# Shaping a minibinder for a bacteriocin immunity protein

The target is a bacteriocin immunity protein from Cellulosilyticum, or possibly one domain of it. Its binding site is a largely helical surface, with hydrophobic side chains among polar and charged ones.

Target sequence: MKLSENPAFQGVDQDFVSRLETILSSANYKSNVEILGLLMAISNEANQKNIPFTPEMQLAILQYFKSQLPKNQRGQFDALVKMLSSKKGF

The starting minibinder, 82 residues long: MNLFDFLNKGYPIMAKIFDRLKDKDLDDITVDDLDELIDDEFLKEFDEEEKKMVRFLKRMLKDYLKKHGSIKDFIDFFRKFA

Backbone model:
Amino acid sequence: MKLSENPAFQGVDQDFVSRLETILSSANYKSNVEILGLLMAISNEANQKNIPFTPEMQLAILQYFKSQLPKNQRGQFDALVKMLSSKKGF
Amino acid sequence: MNLFDFLNKGYPIMAKIFDRLKDKDLDDITVDDLDELIDDEFLKEFDEEEKKMVRFLKRMLKDYLKKHGSIKDFIDFFRKFA
């Protein structure tokens, strides 16, 4: 499913959603640092454009990004997301 | 803190770290350089939650540098989205 077709982005600026999809789908194999940097940049752009990140949007972005990764890198992505989500304990 | 709250706080911190590197040859940056630039004085600019994030990002940059020999490609990648 294209990100622009996901109901989580209903009412969201379609130029932002299209740019987001392009960025996420163009990601080749990336290190944890590069994935982190890409996600930070996406989050900053949404904040600058006053686009609220609902839990549904956050999940959709992560699922889409993971689907664009080779199967052998998806475990690394899951581990990074889990580590960042529990950052307070770190 | 959820992932996207972490990412929102992390972006300006990463940008500040890279701003301290702006006058250096990115291919010549060493692990020791990262320790000197991201030191206790730099940490004073941040609250306790932010300090944890600074320390995490510093560790990731040092690990990247050790694996790849340079952080230039990562900084160039990050700046394309700044």

Every structure and binding verdict here comes from computation, not measurement. Each candidate is built on the best design so far, called the baseline, and compared with it. Swaps are always in the binder.

## 1. F4→Y/N8→S

In the binder's first helix, F4 rests against target F53, Q58, I61 and L62, while N8 grazes target S43, N44 and N47. How does this candidate bind compared with the baseline?

It is predicted to bind more weakly, and the model cannot place it reliably. A hydroxyl may suit the greasy pocket around position 4 poorly, but the N8 swap could also be responsible.

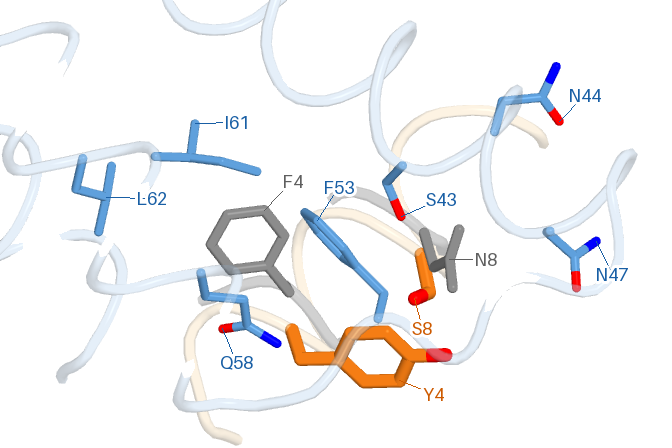
F4→Y/N8→S, with old side chains in gray, new ones in orange and target S43, N44, N47, F53, Q58, I61 and L62 in blue. The close-ups each come from a single predicted structure, whose polar contacts are dashed; the description keeps to bonds found in a majority of the models.

## 2. F4→I/L7→H/F81→M

Beside F4, binder L7 lies on target L39 and M40, and F81 in the fifth helix meets target I23 and L38. Are these swaps expected to increase affinity?

No, a large decrease is expected, and no dependable pose emerges. Losing two aromatic rings and putting polar histidine on a hydrophobic patch could each contribute.

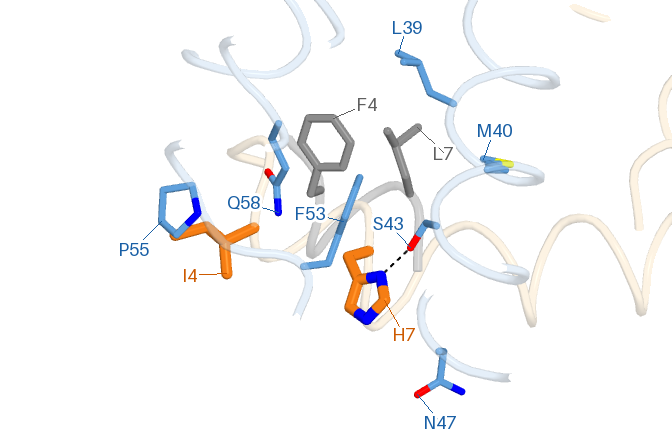
F4→I/L7→H with target L39, M40, F53 and Q58.

## 3. F4→Y/K52→R/F74→L

Binder F4 occupies its pocket, K52 has no steady partner, and F74 covers target V33 and E34. What affinity change is expected?

None to speak of, so the baseline stays. Y4 meets target P55 and Q58 and leaves the rest of the pocket, R52 brushes target F90, and L74 keeps the old partners. Tyrosine at position 4 is therefore tolerable in some company.

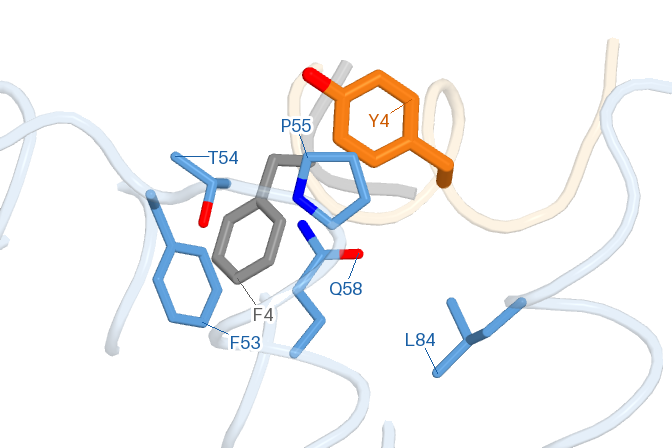
F4→Y near target F53, P55 and Q58, with the old binder laid onto the new pose.

## 4. F4→W/M53→I/F78→W

Binder F4 sits by target F53 and L62, M53 makes no lasting contact, and F78 lies over target G37. Do these swaps hurt or help binding?

They help, the model predicts, and this becomes the baseline. W4 keeps the pocket contacts and adds target S43, W78 stays on target G37, and I53 finds no steady partner. The larger ring at position 4 plausibly fills the pocket better, though its effect is not isolated.

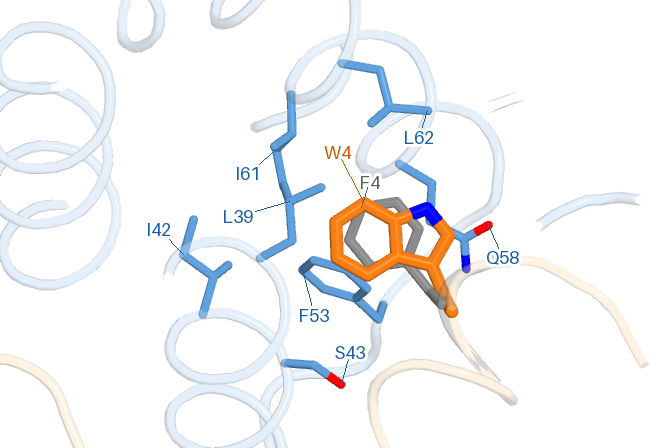
F4→W among target S43, F53, Q58, I61 and L62.

## 5. M1→L/W4→S/L7→M

Binder M1 skims target L84 through K87, W4 fills the pocket, and L7 covers target L39 and M40. Would the swaps help or hurt the interaction?

They are predicted to hurt greatly, leaving no trustworthy pose. The likeliest cause is that tiny, polar serine cannot fill the space tryptophan leaves.

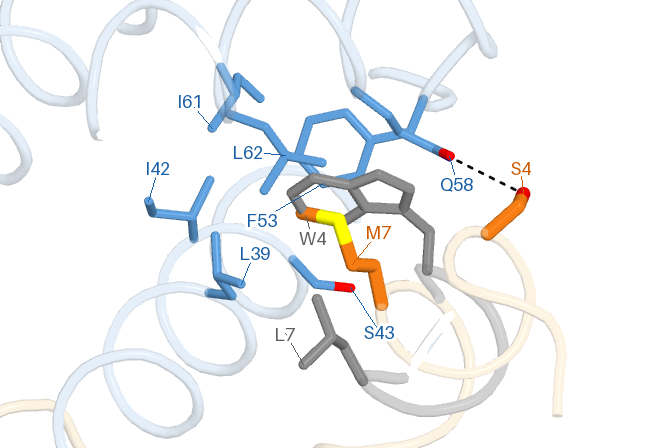
W4→S/L7→M with target L39, F53, I61 and L62.

## 6. N8→D/F77→L

Binder N8 now hydrogen-bonds to target S43 and N47, and F77 leans on target K30, E34 and L38. Is a colleague justified in thinking this candidate binds more poorly?

No, predicted binding is comparable, and neither swap is kept. D8 retains the bond to target N47, L77 meets target Y29 and E34, and binder Y64 gains a hydrogen bond to that glutamate. Gains and losses may cancel.

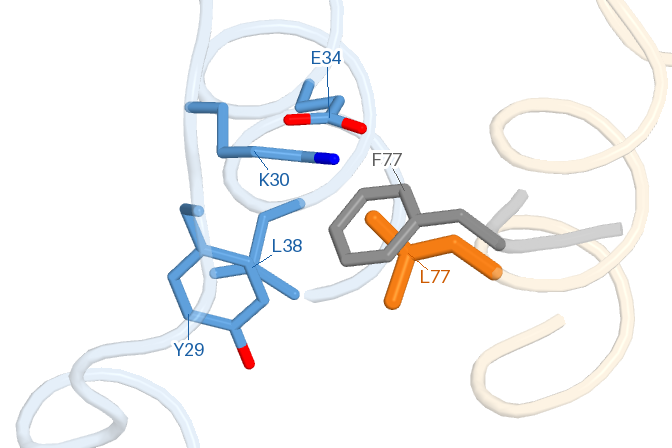
F77→L beside target Y29, K30, E34 and L38.

## 7. F6→L/L7→G/N8→F

Binder F6 touches target L36, L84 and F90, L7 covers target L39 and M40, and N8 bonds to target S43 and N47. How does binding compare with the baseline?

It is computed to be far weaker, with no settled pose. Glycine removes a packing side chain and may loosen the helix, while the other swaps give up a ring at position 6 and hydrogen bonding at position 8.

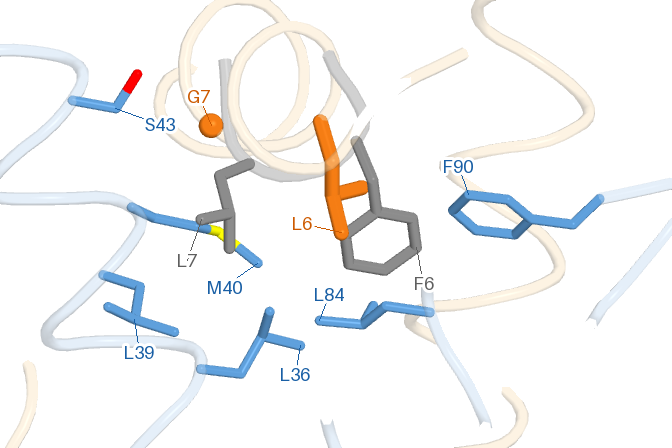
F6→L/L7→G with target L36, L39, M40, L84 and F90.

## 8. W4→E/Y11→Q

Binder W4 holds the pocket, while Y11 lies along target M40, A41 and N44, hydrogen-bonding to the last. Should affinity rise?

No, a steep fall is expected, and the binder's placement becomes uncertain. Burying a charge in the hydrophobic pocket is probably costly, and losing the tyrosine ring may add to that.

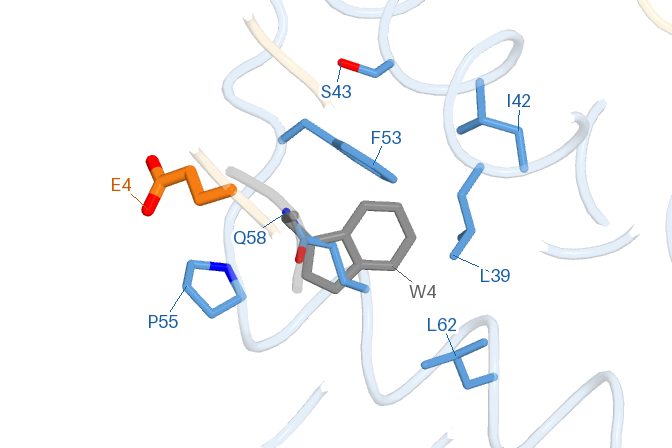
W4→E among target L39, I42, F53 and L62.

## 9. N2→Y/M60→E/L65→I

Binder N2 just reaches target L84, M60 rests on target N32 and V33, and L65 has no regular contact. What change in affinity is expected?

An increase is predicted, and all three swaps carry forward. Y2 settles against target S85 and F90, E60 and its neighbor L61 touch target V33, and I65 remains unengaged. The new ring by the target's tail may explain the gain, but the swaps are not tested separately.

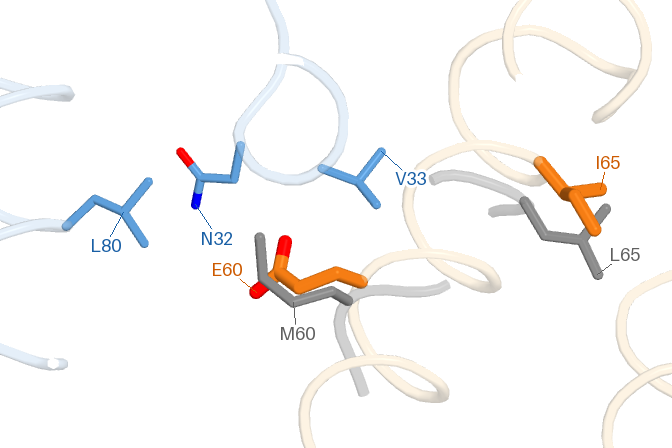
M60→E/L65→I with target N32, V33 and L80.

## 10. L3→F/F6→Y

Binder L3 nestles among target L62, V81 and L84, and F6 meets target L36, M40, L84 and F90. Does this pair hurt or help?

It hurts predicted binding. F3 adds target L39, but Y6 loses target L36 and M40. Extra bulk or the new hydroxyl may disturb a close hydrophobic fit.

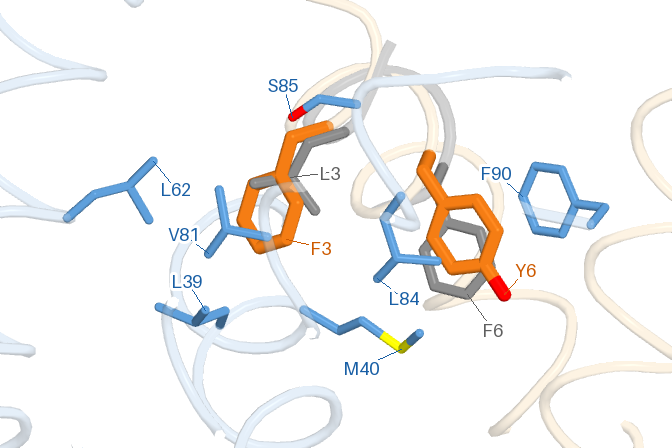
L3→F/F6→Y with target L39, M40, L62, V81, L84 and F90.

## 11. L7→T/G10→Y

Binder L7 sits on target L39 and M40, and G10 scarcely reaches that methionine. Would the interaction benefit or suffer?

It suffers badly in the model. T7 keeps its partners and adds target S43, and Y10 meets target M40. However, binder L3, W4 and N8 lose their holds on target V81, L62 and N47, respectively. The bulky tyrosine may displace the helix, or threonine may support it poorly.

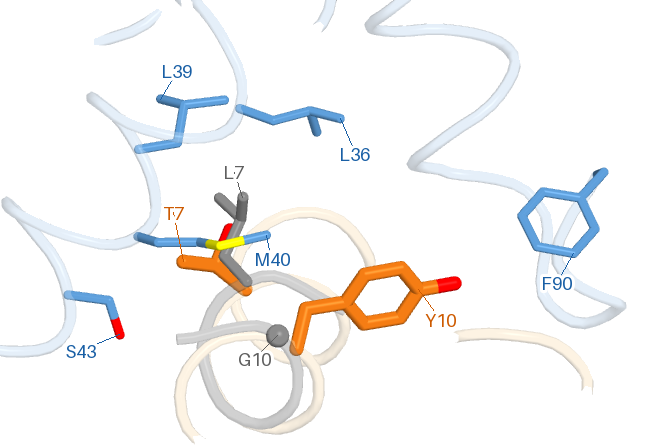
L7→T/G10→Y near target L36, L39, M40 and S43.

## 12. N8→Q/Y11→R

Binder N8 bonds to target S43 and N47, and Y11 engages target M40, A41 and N44. Is it true, as a colleague suspects, that these swaps weaken binding?

No, modelled binding is similar, and the baseline stands. Q8 keeps the bond to target S43, and R11 still lies on target M40 and N44. Arginine's long stem may partly replace the ring.

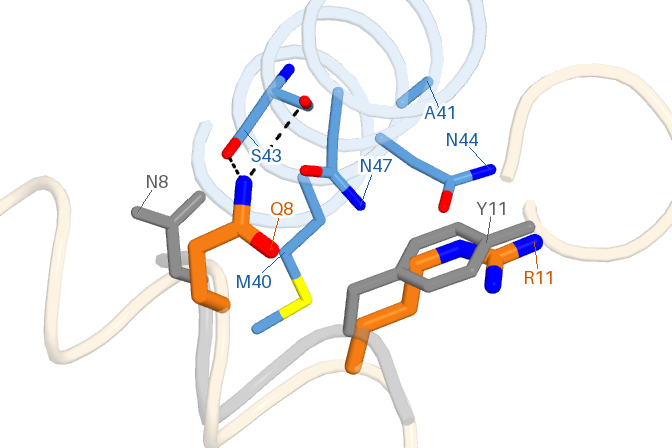
N8→Q/Y11→R with target M40, A41, S43, N44 and N47.

## 13. I53→R/K67→R

Binder I53 now contacts target F90, and K67 grazes target Y29. How does this candidate bind relative to the baseline?

More weakly, according to the prediction. R53 stays on target F90 and adds hydrogen bonds to the backbone there and at G89, while R67 brushes target S31. Binder K52 loses target F90, but the contacts do not clearly explain the decline.

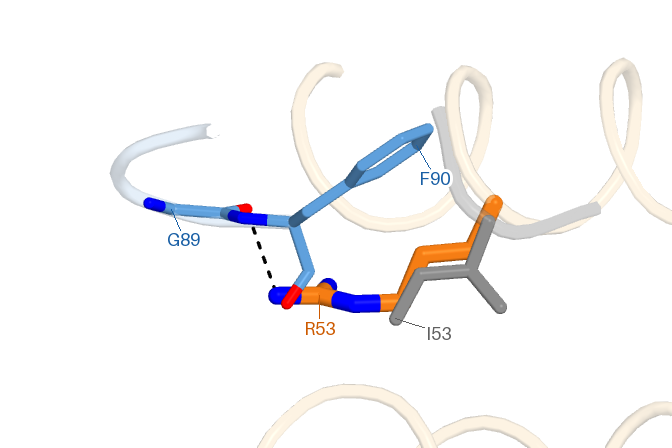
I53→R beside target G89 and F90.

## 14. Y64→F/F77→L

Binder Y64 lies against target S31, V33 and E34, and F77 against target E34 and L38. Is an affinity increase expected?

Yes, one is predicted, and this becomes the baseline. Both new residues keep the same partners, so the contacts offer no explanation. F77→L appeared in the neutral candidate 6, which tentatively points to removal of the hydroxyl at position 64.

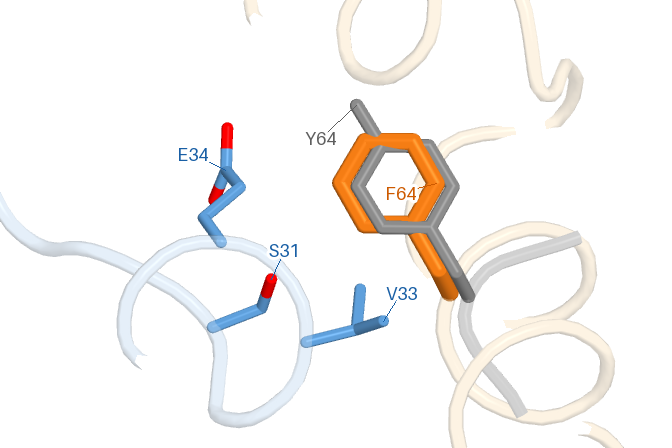
Y64→F with target S31, V33 and E34.

## 15. L3→T/I53→M

Binder L3 touches target L62 and L84, sharing a backbone hydrogen bond with the latter, and I53 meets target F90. What should happen to affinity?

A large decrease is expected. T3 still touches target L84 and bonds to S85, but loses target L62 and the backbone bond, while M53 leaves target F90. The new polar contact seems a poor trade for hydrophobic packing.

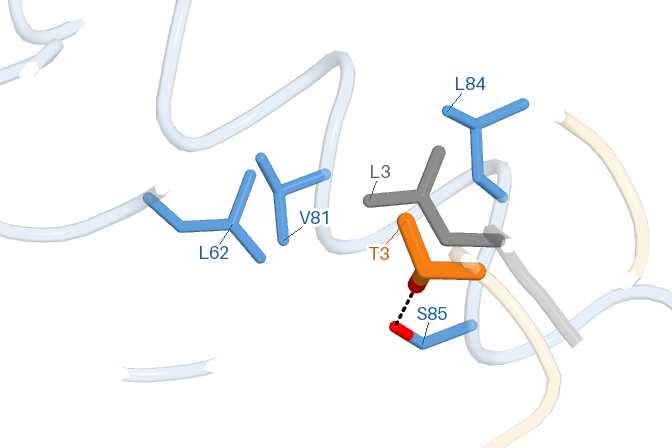
L3→T near target L62, V81, L84 and S85.

## 16. L3→G/F56→E/F64→R

Binder L3 meets target L62 and L84, F56 sits among target L36, M83, L84 and F90, and F64 covers target S31, V33 and E34. Do the swaps hurt or help?

They hurt severely in the prediction. G3 only skims target L84, and E56 hardly reaches target M83. R64 forms a salt bridge with target E34, apparently too little to offset the lost hydrophobic contact.

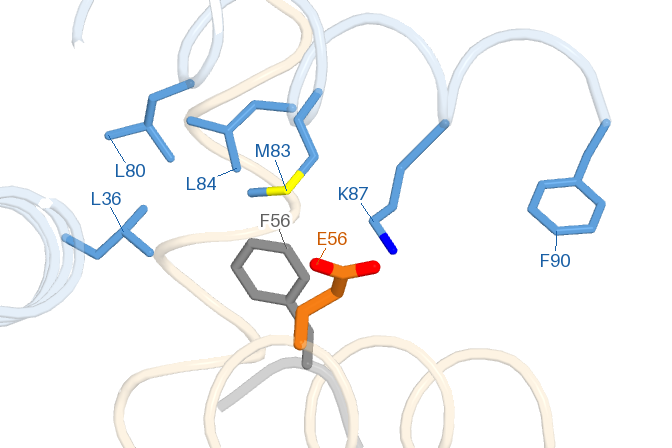
F56→E among target L36, M83, L84 and F90.

## 17. M1→S/K52→R

Binder M1 lightly touches target Q58 and S85, and K52 rests on target F90. Would this pair help or hurt?

It is predicted to help, and both swaps are kept. S1 only brushes target S85, while R52 keeps its packing and bonds to the backbone of target K87 and F90. Binder Y2 also gains a backbone bond with target S85. Arginine may secure the tail, though it brought no evident gain in candidate 3, and S1 may contribute.

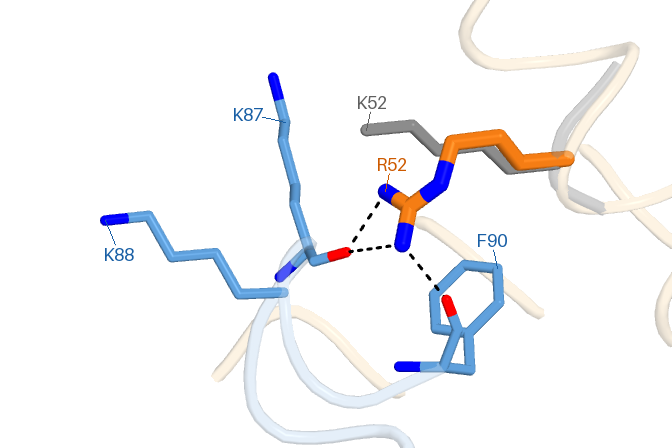
K52→R with target K87, K88 and F90.

## 18. E49→D/L57→V

Binder E49 forms a salt bridge with target K87, and L57 touches target M40. A colleague expects poorer binding; does the model agree?

No, predicted binding is comparable, so the baseline remains. D49 preserves the bridge, while V57 only just reaches target M40, suggesting that this contact has some slack.

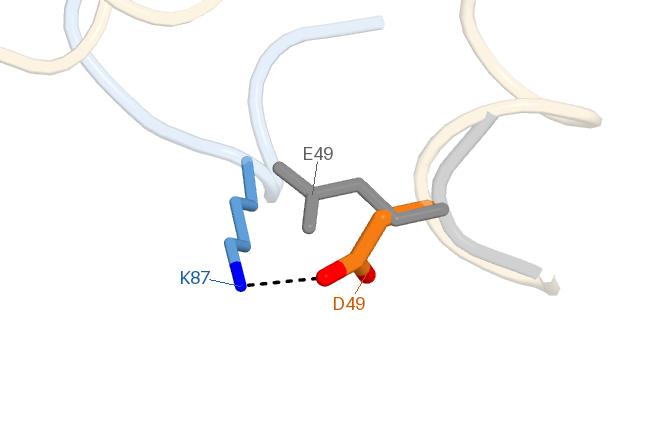
E49→D beside target K87.

## What the target wants

The best design is candidate 17, predicted to bind far better than the start. It carries M1→S/N2→Y/F4→W/K52→R/M53→I/M60→E/Y64→F/L65→I/F77→L/F78→W.

Its sequence: SYLWDFLNKGYPIMAKIFDRLKDKDLDDITVDDLDELIDDEFLKEFDEEEKRIVRFLKRELKDFIKKHGSIKDFIDLWRKFA

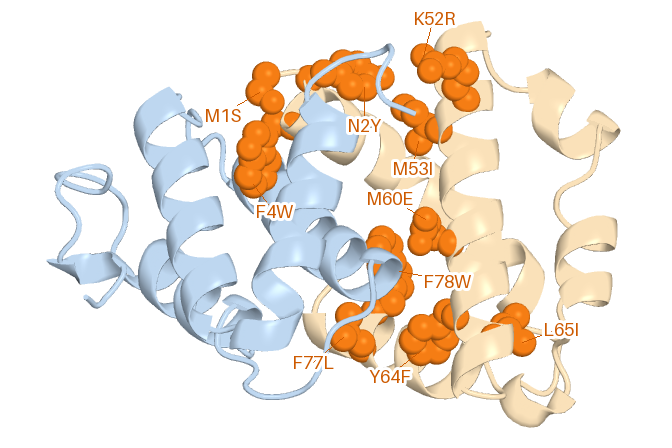
The final complex, with the target pale blue, the binder pale orange and side chains that differ from the start as orange spheres.

Because swaps come in groups, preferences at single positions are inferences. The predictions favor a hydrophobic face on the binder's first helix: tryptophan at 4 in the pocket of target F53, I61 and L62, leucines at 3 and 7, and phenylalanine at 6. Binder positions 8 and 11 accept some other polar side chains near target S43, N44 and N47.

Along the target's tail, they favor binder Y2, R52, I53 and F56 gathered around target F90, with either acidic residue at 49 facing target K87. Binder F64, F74, L77 and W78 supply nonpolar cover from target V33 to L38.

The predictions disfavor candidates that put small, polar or charged residues at binder positions 3, 4, 7 or 56, or that enlarge 3 and 6 together. New hydrogen bonds and salt bridges do not appear to repay lost hydrophobic packing.